# Antibody replacements against a DUF1311 protein

The target is a bacterial DUF1311 domain-containing protein: MRKLLFLLLLFPIFSVRAAEPEILCPGQNTVEMRWCASKGLEESRRALKEQLPQEILEKWEQVTKDVCSVAHAPYREGTIYPQMVVGCDDRLNRVLLEEFRRLGS

The starting antibody Fv, with VH and VL each numbered sequentially: VH: QVQLVQSGAEVKKPGASVKVSCKASGYTFTNYAINWVRQATGQGLEWMGWIYPKNGLTGYAQKFQGRVTMTRNTSISTAYMELSSLRSEDTAVYYCARSLSPDEILIMGYWGQGTTVTVSS VL: QSVLTQPPSVSAAPGQKVTISCSGSSSNIGDFFVSWYQQLPGTAPKLLIYDNNKRPSGIPDRFSGSKSGTSATLGITGLQTGDEADYYCGTEDGLAIPIWVFGGGTKLTVL

In silico complex, binder last:
């Protein structure tokens, strides 16, 4: 009785993370497309953090956001605009990452 | 008629968790995101996150990342928000809100009545 | 700490006009549509304006919204005592996963 109670108290509850959704990117509707684009950007940003000092990364991200906003300005009044800018940022990050990988191979 | 009915008031001790429910009716539950917003007494609105019920996708405010979990049960048209490691600062009214349209998931067109959560030692 | 700045309070007499400002940045109001919410005392918020200047069904045209640069404005004409409420602006902020932010709120008093 006492040993069983101590075992229950010593077993931390491992969080089972609900909702790790498995969707096929780039998605089939606006919600899924935005989510997929955001996950792509998270990936490329994480990889850039490994290559660049924080100060340089911040300048890069500000410039790429500005460039991508200009490039997609005709769509600014549409619901697709956010994922277009996010996708543009992600593509530019991946181009930059390719320069580092060529040098490191 | 779109309607969101939330679970009743909760009193919790610091360190506990709370799970608030939001039962939806009058529309196709899976097609519209549910946002969660809280408001402490005499304070402004604070956005916590969204869930897309069709497949369970979520987005959380950075402040709550790691403490909040949003889920749903599509068979009973119900969304849930769970906040863990509660502190006195988490004392607030918690609202669920349905998106105005399927595509604009962050425009909160329809609101639940609110659920008071009190965290006291 | 709201990233969107609103005046804490405004007041005007019945029948008059009032404006409520919302100041943000290029990462939020600059890039995204603005919405406005009305919260009457003791009630849940209500959507008042979306997509900068659109009114949901049932919102009278004396409520108006506009956006210029990194700022947004809610206009209310023909003020009524029933307009006495808290008013919140809101928009998306940042690029990755869709994230919302509210302004700090403005208490409108009708005197």
């Amino acid at each position: 009785m006492r040993k069983l109670l101590f075992l229950l108290l010593l077993f931390p509850i491992f969080s089972v993370r609900a909702a790790e959704p498995e969707i096929l990117c780039p998605g089939q509707n606006t919600v899924e497309m935005r989510w997929c684009a955001s996950k792509g950007l998270e990936e490329s940003r994480r990889a850039l953090k490994e290559q660049l000092p924080q100060e340089i990364l911040e300048k890069w991200e500000q410039v790429t956001k500005d460039v991508c906003s200009v490039a997609h300005a005709p769509y600014r009044e549409g619901t697709i605009y956010p994922q277009m800018v996010v996708g543009c940022d992600d593509r530019l990050n991946r181009v930059l990452l390719e320069e580092f990988r060529r040098l490191g191979s | 008629q779109v309607q969101l009915v939330q679970s009743g008031a909760e009193v919790k001790k610091p360190g506990a968790s709370v799970k608030v429910s939001c039962k939806a009716s009058g529309y196709t539950f899976t097609n519209y995101a549910i946002n969660w917003v809280r408001q402490a007494t005499g304070q402004g609105l604070e956005w916590m996150g969204w869930i897309y019920p069709k497949n369970g996708l979520t987005g959380y405010a950075q402040k709550f990342q790691g403490r909040v979990t949003m889920t749903r049960n599509t068979s009973i048209s119900t969304a849930y928000m769970e906040l863990s490691s509660l502190r006195s600062e988490d004392t607030a009214v918690y609202y669920c809100a349905r998106s105005l349209s399927p595509d604009e998931i962050l425009i909160m067109g329809y609101w639940g009545q609110g659920t008071t959560v009190t965290v006291s030692s | 700490q709201s990233v969107l700045t609103q005046p804490p309070s405004v007041s005007a007499a019945p029948g008059q006009k009032v404006t409520i400002s919302c100041s943000g940045s290029s990462s939020n109001i600059g890039d995204f549509f603005v919405s406005w919410y009305q919260q009457l005392p003791g009630t849940a918020p209500k959507l008042l304006i979306y997509d900068n200047n659109k009114r949901p069904s049932g919102i009278p045209d004396r409520f108006s919204g506009s956006k210029s640069g990194t700022s947004a404005t809610l206009g209310i004409t023909g003020l009524q005592t029933g307009d006495e409420a808290d008013y919140y602006c809101g928009t998306e902020d940042g690029l990755a996963i869709p994230i919302w932010v509210f302004g700090g709120g403005t208490k409108l008093t009708v005197l």

All structures and changes in binding described here are computed predictions, not measurements.

## VH D103S and VL E92Q

VH Asp103 rests against target Thr30, and VL Glu92 forms a salt bridge with target Arg34. Which way do these replacements shift affinity?

Prediction: Downward; affinity likely drops sharply. No reliable binding geometry emerges. Losing the charge that pairs with Arg34 is a plausible cause, though neither replacement is tested alone.

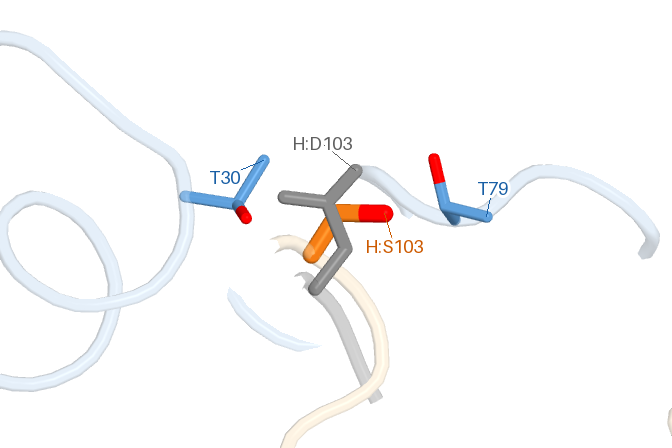
VH D103S near target Thr30 and Thr79, with the old side chain gray, the new one orange and target residues blue. Throughout, dashed lines are the polar contacts of just the one model drawn; the text counts only contacts that most of the models share.

## VH L57F/D103Y and VL I97E/P98E

VH Leu57 touches target Pro21, Glu32 and Trp35, and VH Asp103 touches Thr30. VL Ile97 and Pro98 meet target Ser38 and Arg34, respectively. Is binding impaired?

Prediction: Yes, severely. The antibody cannot be placed with confidence, so no contacts explain the loss.

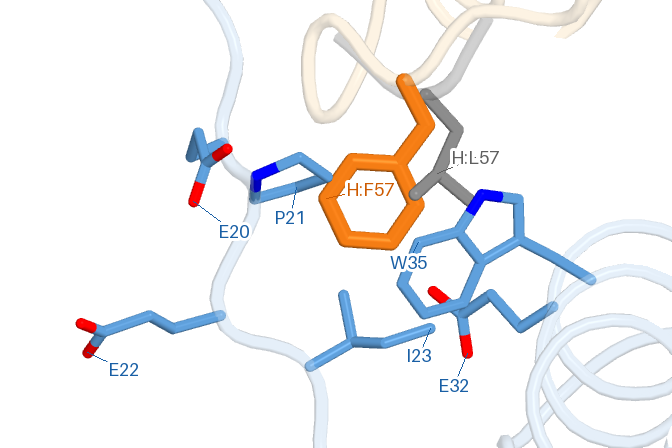
VH L57F, overlaid on the earlier pose, near target Pro21, Glu32 and Trp35.

## VL L95F

VL Leu95 lies against target Lys65 and Val85. True or false: relative to the starting design, L95F would favor binding.

Prediction: True. Phe95 keeps both contacts, adds target Tyr81 and makes a backbone hydrogen bond to target Arg34, as do VL Gly94 and Ala96. The larger ring probably fills this patch better and settles the loop. This candidate becomes the current lead.

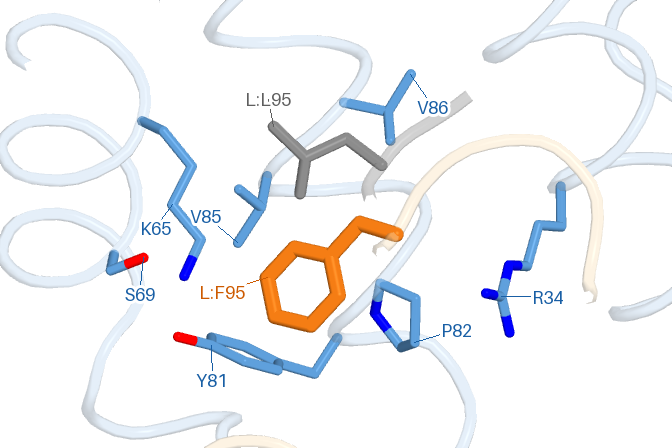
VL L95F among target Arg34, Lys65, Tyr81 and Val85.

## VL E92S/I97Q

VL Glu92 pairs with target Arg34, while VL Ile97 contacts target Trp35 and Ser38. In which direction does affinity move?

Prediction: Steeply downward. Ser92 has no lasting partner. Gln97 gains a backbone hydrogen bond to Arg34, but VL Gly94 and Ala96 lose theirs. That new bond probably cannot substitute for the salt bridge.

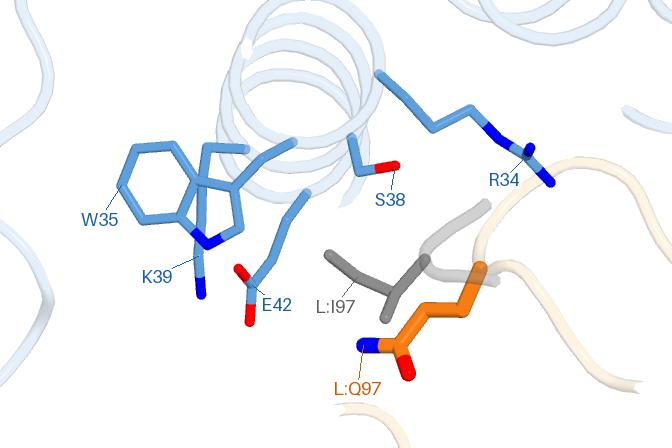
VL I97Q near target Arg34, Trp35 and Ser38.

## VH E104R/I105R and VL A96T/I97T

VH Glu104 touches target Thr79, and VH Ile105 grazes Val31. The VL Ala96 backbone bonds to target Arg34 and Ser38, while VL Ile97 meets Trp35 and Ser38. Do these replacements impair binding?

Prediction: Yes, greatly. No dependable complex emerges. Two added arginines might be repelled by target Arg34, but no single replacement can be blamed.

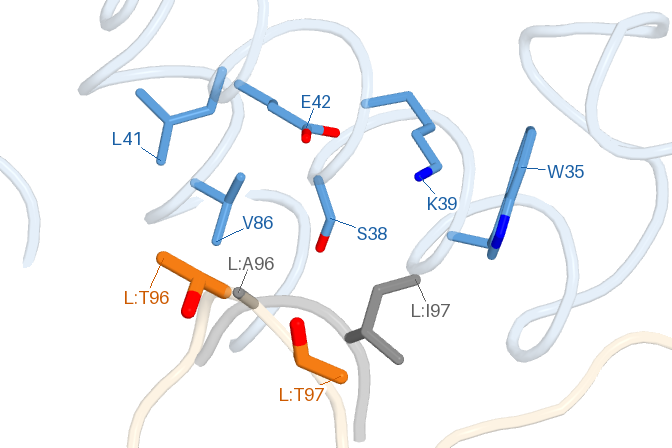
VL A96T/I97T near target Trp35, Ser38 and Val86.

## VL I97P

VL Ile97 packs against target Trp35 and Ser38, and its backbone hydrogen-bonds to Ser38. True or false: proline here would favor binding over the current lead.

Prediction: False; binding would be about the same. Pro97 only brushes Ser38, while VL Ala96 gains packing against target Ser38 and Val86, perhaps compensating. The lead is unchanged.

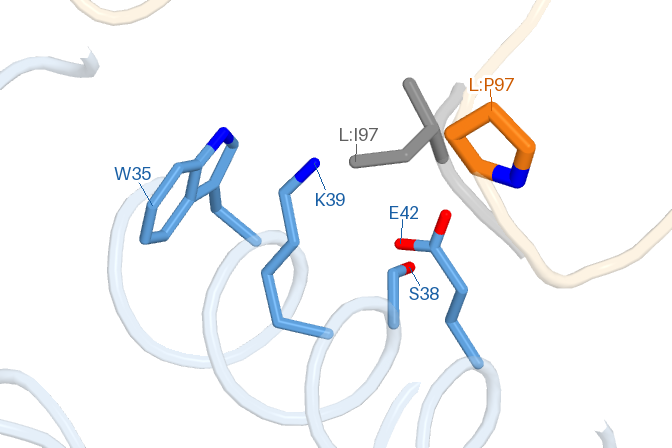
VL I97P beside target Trp35 and Ser38.

## VH N31S/T58I and VL F95Y/A96P

VH Asn31 has no stable contact, and VH Thr58 grazes target Trp35. VL Phe95 meets target Arg34, Lys65, Tyr81 and Val85, while VL Ala96 bonds to Arg34 and Ser38. Which way does affinity shift?

Prediction: Neither way; affinity is likely about unchanged. Tyr95 moves to target Val86, and Pro96 packs against target Ser38 and Leu41. Gains and losses may cancel, and the current lead stays.

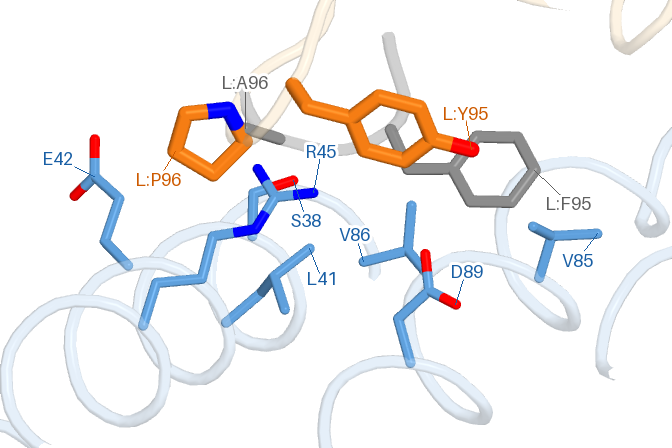
VL F95Y/A96P near target Ser38, Leu41 and Val86, with the old binder overlaid on the new pose.

## VL D31I

In the current lead, VL Asp31 of CDR-L1 forms a salt bridge with target Lys65. Is binding impaired by D31I?

Prediction: Yes, it is impaired. Ile31 still touches Lys65 but cannot pair with its charge, suggesting that packing alone is insufficient here.

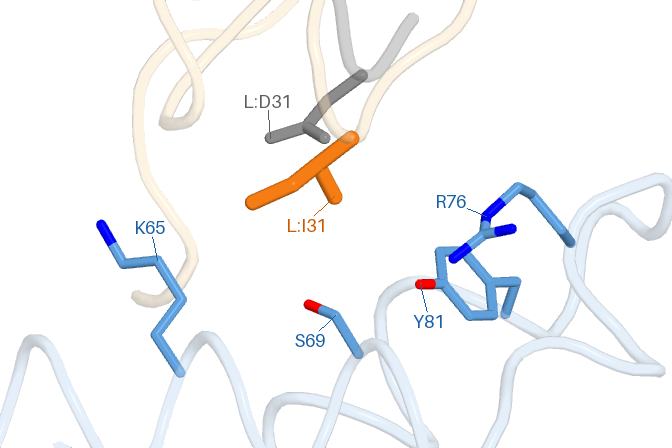
VL D31I near target Lys65, Ser69, Arg76 and Tyr81.

## VH N55K and VL F33L/A96S/I97P

VH Asn55 touches target Ile23 and hydrogen-bonds to Glu32. VL Phe33 rests on target Glu77, and VL Ala96 and Ile97 together engage target Arg34, Trp35 and Ser38. True or false: these replacements would favor binding.

Prediction: True. Lys55 forms a salt bridge with Glu32 while retaining Ile23. Ser96 hydrogen-bonds to Ser38 and touches target Val86, Leu33 stays on Glu77, and Pro97 skims Ser38. The new charge pair may help, although VH Lys54 loses its own bridge to Glu32 and the credit cannot be divided. All four replacements carry forward.

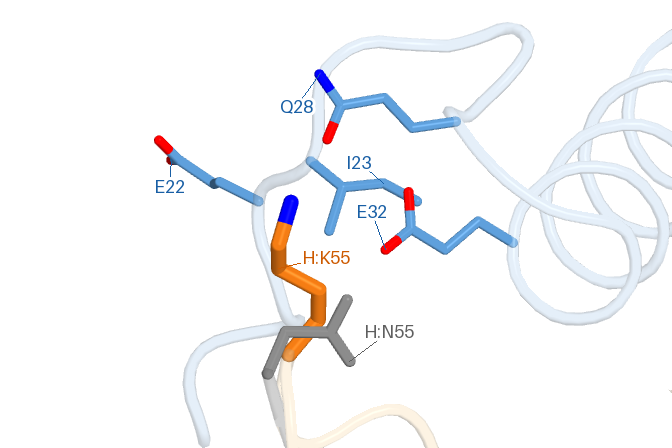
VH N55K beside target Ile23 and Glu32.

## VH E104I and VL L33K

VH Glu104 only skims target Thr30, Val31 and Thr79, while VL Leu33 contacts target Glu77. In which direction does affinity shift?

Prediction: Upward; affinity likely rises. Lys33 keeps the packing and hydrogen-bonds to the Glu77 backbone, whereas Ile104 has no stable contact. The antibody repositions, adding contacts from VH Trp50, Thr58 and Ile105 to target Val31, Trp35 and Arg34, respectively. Lysine's long, hydrogen-bonding side chain plausibly suits this acidic spot, but either replacement could drive the gain. Both join the current lead.

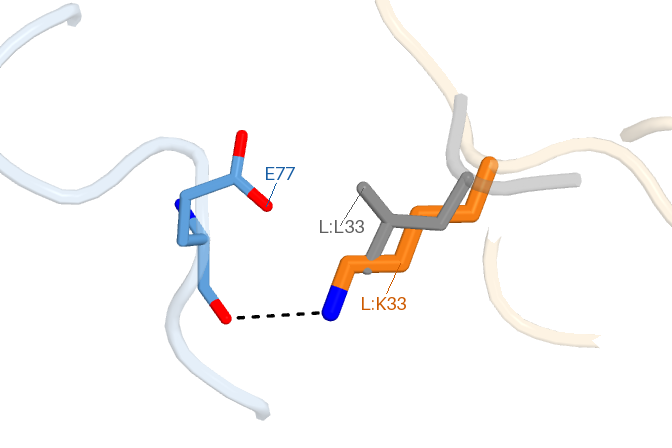
VL L33K beside target Glu77.

## VH I105L and VL S26Y/D31Y/P98Y

VH Ile105 touches target Val31 and Arg34. VL Ser26 grazes target Asp66, VL Asp31 now engages target Ser69, Arg76 and Tyr81, and VL Pro98 rests on Arg34. Does binding suffer?

Prediction: Yes, severely. All three tyrosines find contacts, with Tyr31 reaching target Lys65, Val85 and Asp89. These probably fail to repay the loss of Asp31's polar network and Ile105's packing against Arg34.

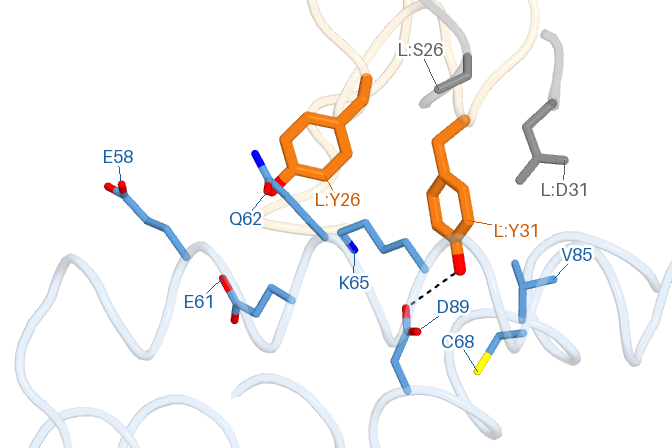
VL S26Y/D31Y near target Gln62, Lys65, Val85 and Asp89.

## VH L57M/I105W and VL E92Q/G94L

VH Leu57 contacts target Ile23, Glu32 and Trp35, and VH Ile105 contacts Val31 and Arg34. VL Glu92 pairs with Arg34, and VL Gly94 brushes target Lys65. True or false: this combination would favor binding.

Prediction: False; it would strongly disfavor binding. No trustworthy pose results. Every candidate lacking Glu92 fares badly, which implicates its salt bridge, although other replacements always accompany it.

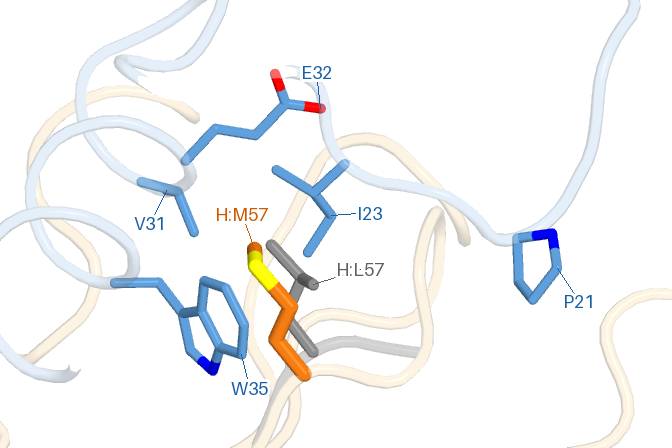
VH L57M near target Ile23, Glu32 and Trp35.

## VH K55V/L57H

In CDR-H2, Lys55 pairs with target Glu32, and Leu57 covers target Ile23, Glu32 and Trp35. Which way does affinity go?

Prediction: Sharply downward. Val55 touches target Pro21, Glu22 and Ile23, and His57 hydrogen-bonds to Trp35. Neither engages Glu32, a likely reason for the drop.

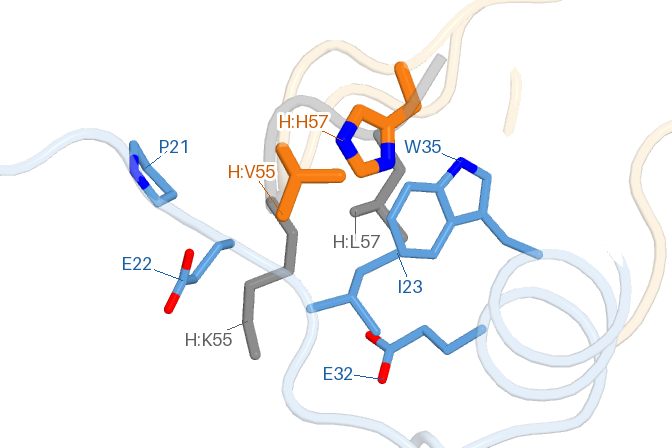
VH K55V/L57H near target Pro21, Ile23, Glu32 and Trp35.

## VH Y52T

VH Tyr52 hydrogen-bonds to target Asn29 and lies against Val31. Is binding impaired by Y52T?

Prediction: Yes, greatly. Thr52 loses the hydrogen bond and scarcely reaches Val31. Threonine retains a hydroxyl, so this lone replacement suggests that the ring's reach and surface matter.

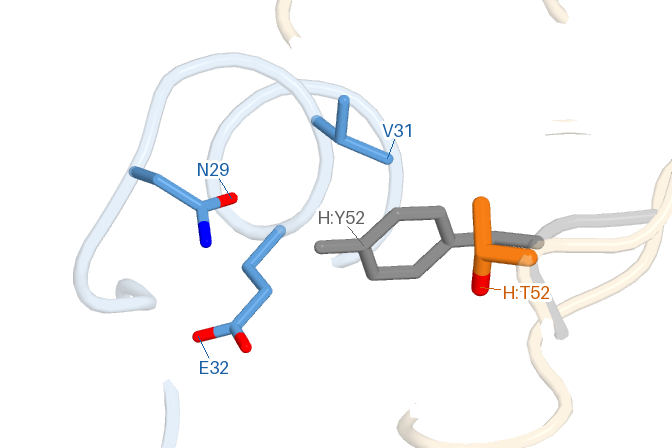
VH Y52T near target Asn29, Val31 and Glu32.

## VL D31S/F95Y

VL Asp31 bonds to target Ser69, Arg76 and Tyr81. VL Phe95 now touches target Gln62 and Lys65, with a backbone hydrogen bond to Arg45. True or false: this pair would favor binding over the current lead.

Prediction: False; it would disfavor binding. The pose shifts, Ser31 disengages, and Tyr95 settles on target Tyr81, Pro82 and Val85. Since an earlier combination tolerates F95Y, losing Asp31 seems the likelier cause.

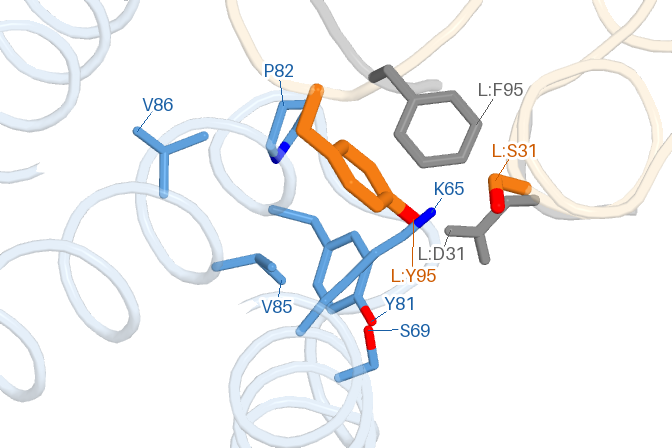
VL D31S/F95Y near target Ser69, Tyr81, Pro82 and Val85, with the old binder overlaid on the new pose.

## VH D103K and VL G30D/D31Y/S96L

VH Asp103 skims target Thr30, Val31 and Thr79. VL Gly30 grazes target Arg76, which pairs with VL Asp31, and VL Ser96 hydrogen-bonds to target Arg45. In which direction does affinity move?

Prediction: Downward, by a large margin. Asp30 takes over the Arg76 salt bridge, but Tyr31 and Leu96 exchange polar bonds for packing. Keeping that charge pair apparently cannot offset the other changes.

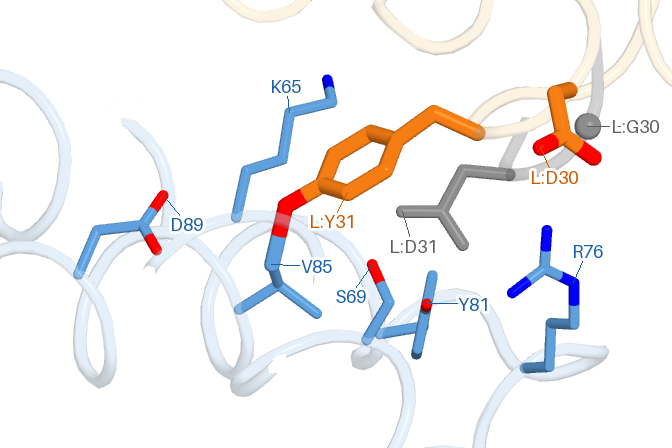
VL G30D/D31Y near target Lys65, Arg76 and Val85.

## VL S96Y

VL Ser96 in CDR-L3 hydrogen-bonds to target Arg45. Does S96Y impair binding?

Prediction: Yes, binding weakens. Tyr96 gives up that bond to lie against target Ser38, Leu41 and Glu42. VH Trp50, Thr58 and Ile105 also lose contacts, so the bulky ring may disturb the wider fit.

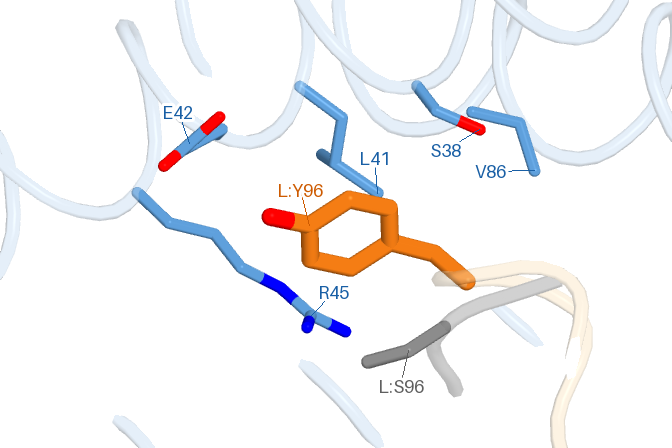
VL S96Y among target Ser38, Leu41, Glu42 and Arg45.

## VH N55K/E104I and VL F33K/L95F/A96S/I97P together

The best design carries these replacements and is predicted to bind far better than the start: VH: QVQLVQSGAEVKKPGASVKVSCKASGYTFTNYAINWVRQATGQGLEWMGWIYPKKGLTGYAQKFQGRVTMTRNTSISTAYMELSSLRSEDTAVYYCARSLSPDIILIMGYWGQGTTVTVSS VL: QSVLTQPPSVSAAPGQKVTISCSGSSSNIGDFKVSWYQQLPGTAPKLLIYDNNKRPSGIPDRFSGSKSGTSATLGITGLQTGDEADYYCGTEDGFSPPIWVFGGGTKLTVL

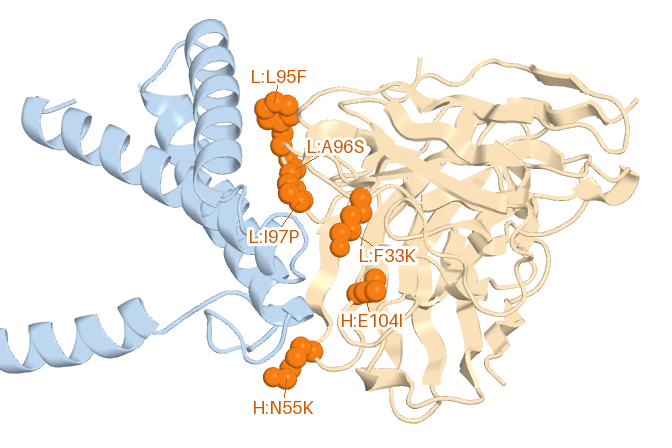
The final complex, with the target pale blue, the binder pale orange and side chains that differ from the start as orange spheres.

The predictions favor complementary charges: VL Glu92 facing target Arg34, VL Asp31 facing target Arg76 or Lys65, and VH Lys55 facing target Glu32. They also favor VL Lys33 beside target Glu77. Of these positions, only VL 31 is tested alone.

Aromatic side chains are favored at VH 52, where tyrosine reaches target Asn29 and Val31, and at VL 95, where phenylalanine covers target Lys65. Hydrophobic VH Trp50, Leu57 and Ile105 and VL Pro98 cover the target helix bearing Val31, Arg34 and Trp35. VL 96 appears to prefer a small residue, and VL 97 tolerates proline.

The predictions argue against neutralizing VL Asp31 or Glu92, shortening VH Tyr52, or trading polar bonds for bulk at VL 31 and 96.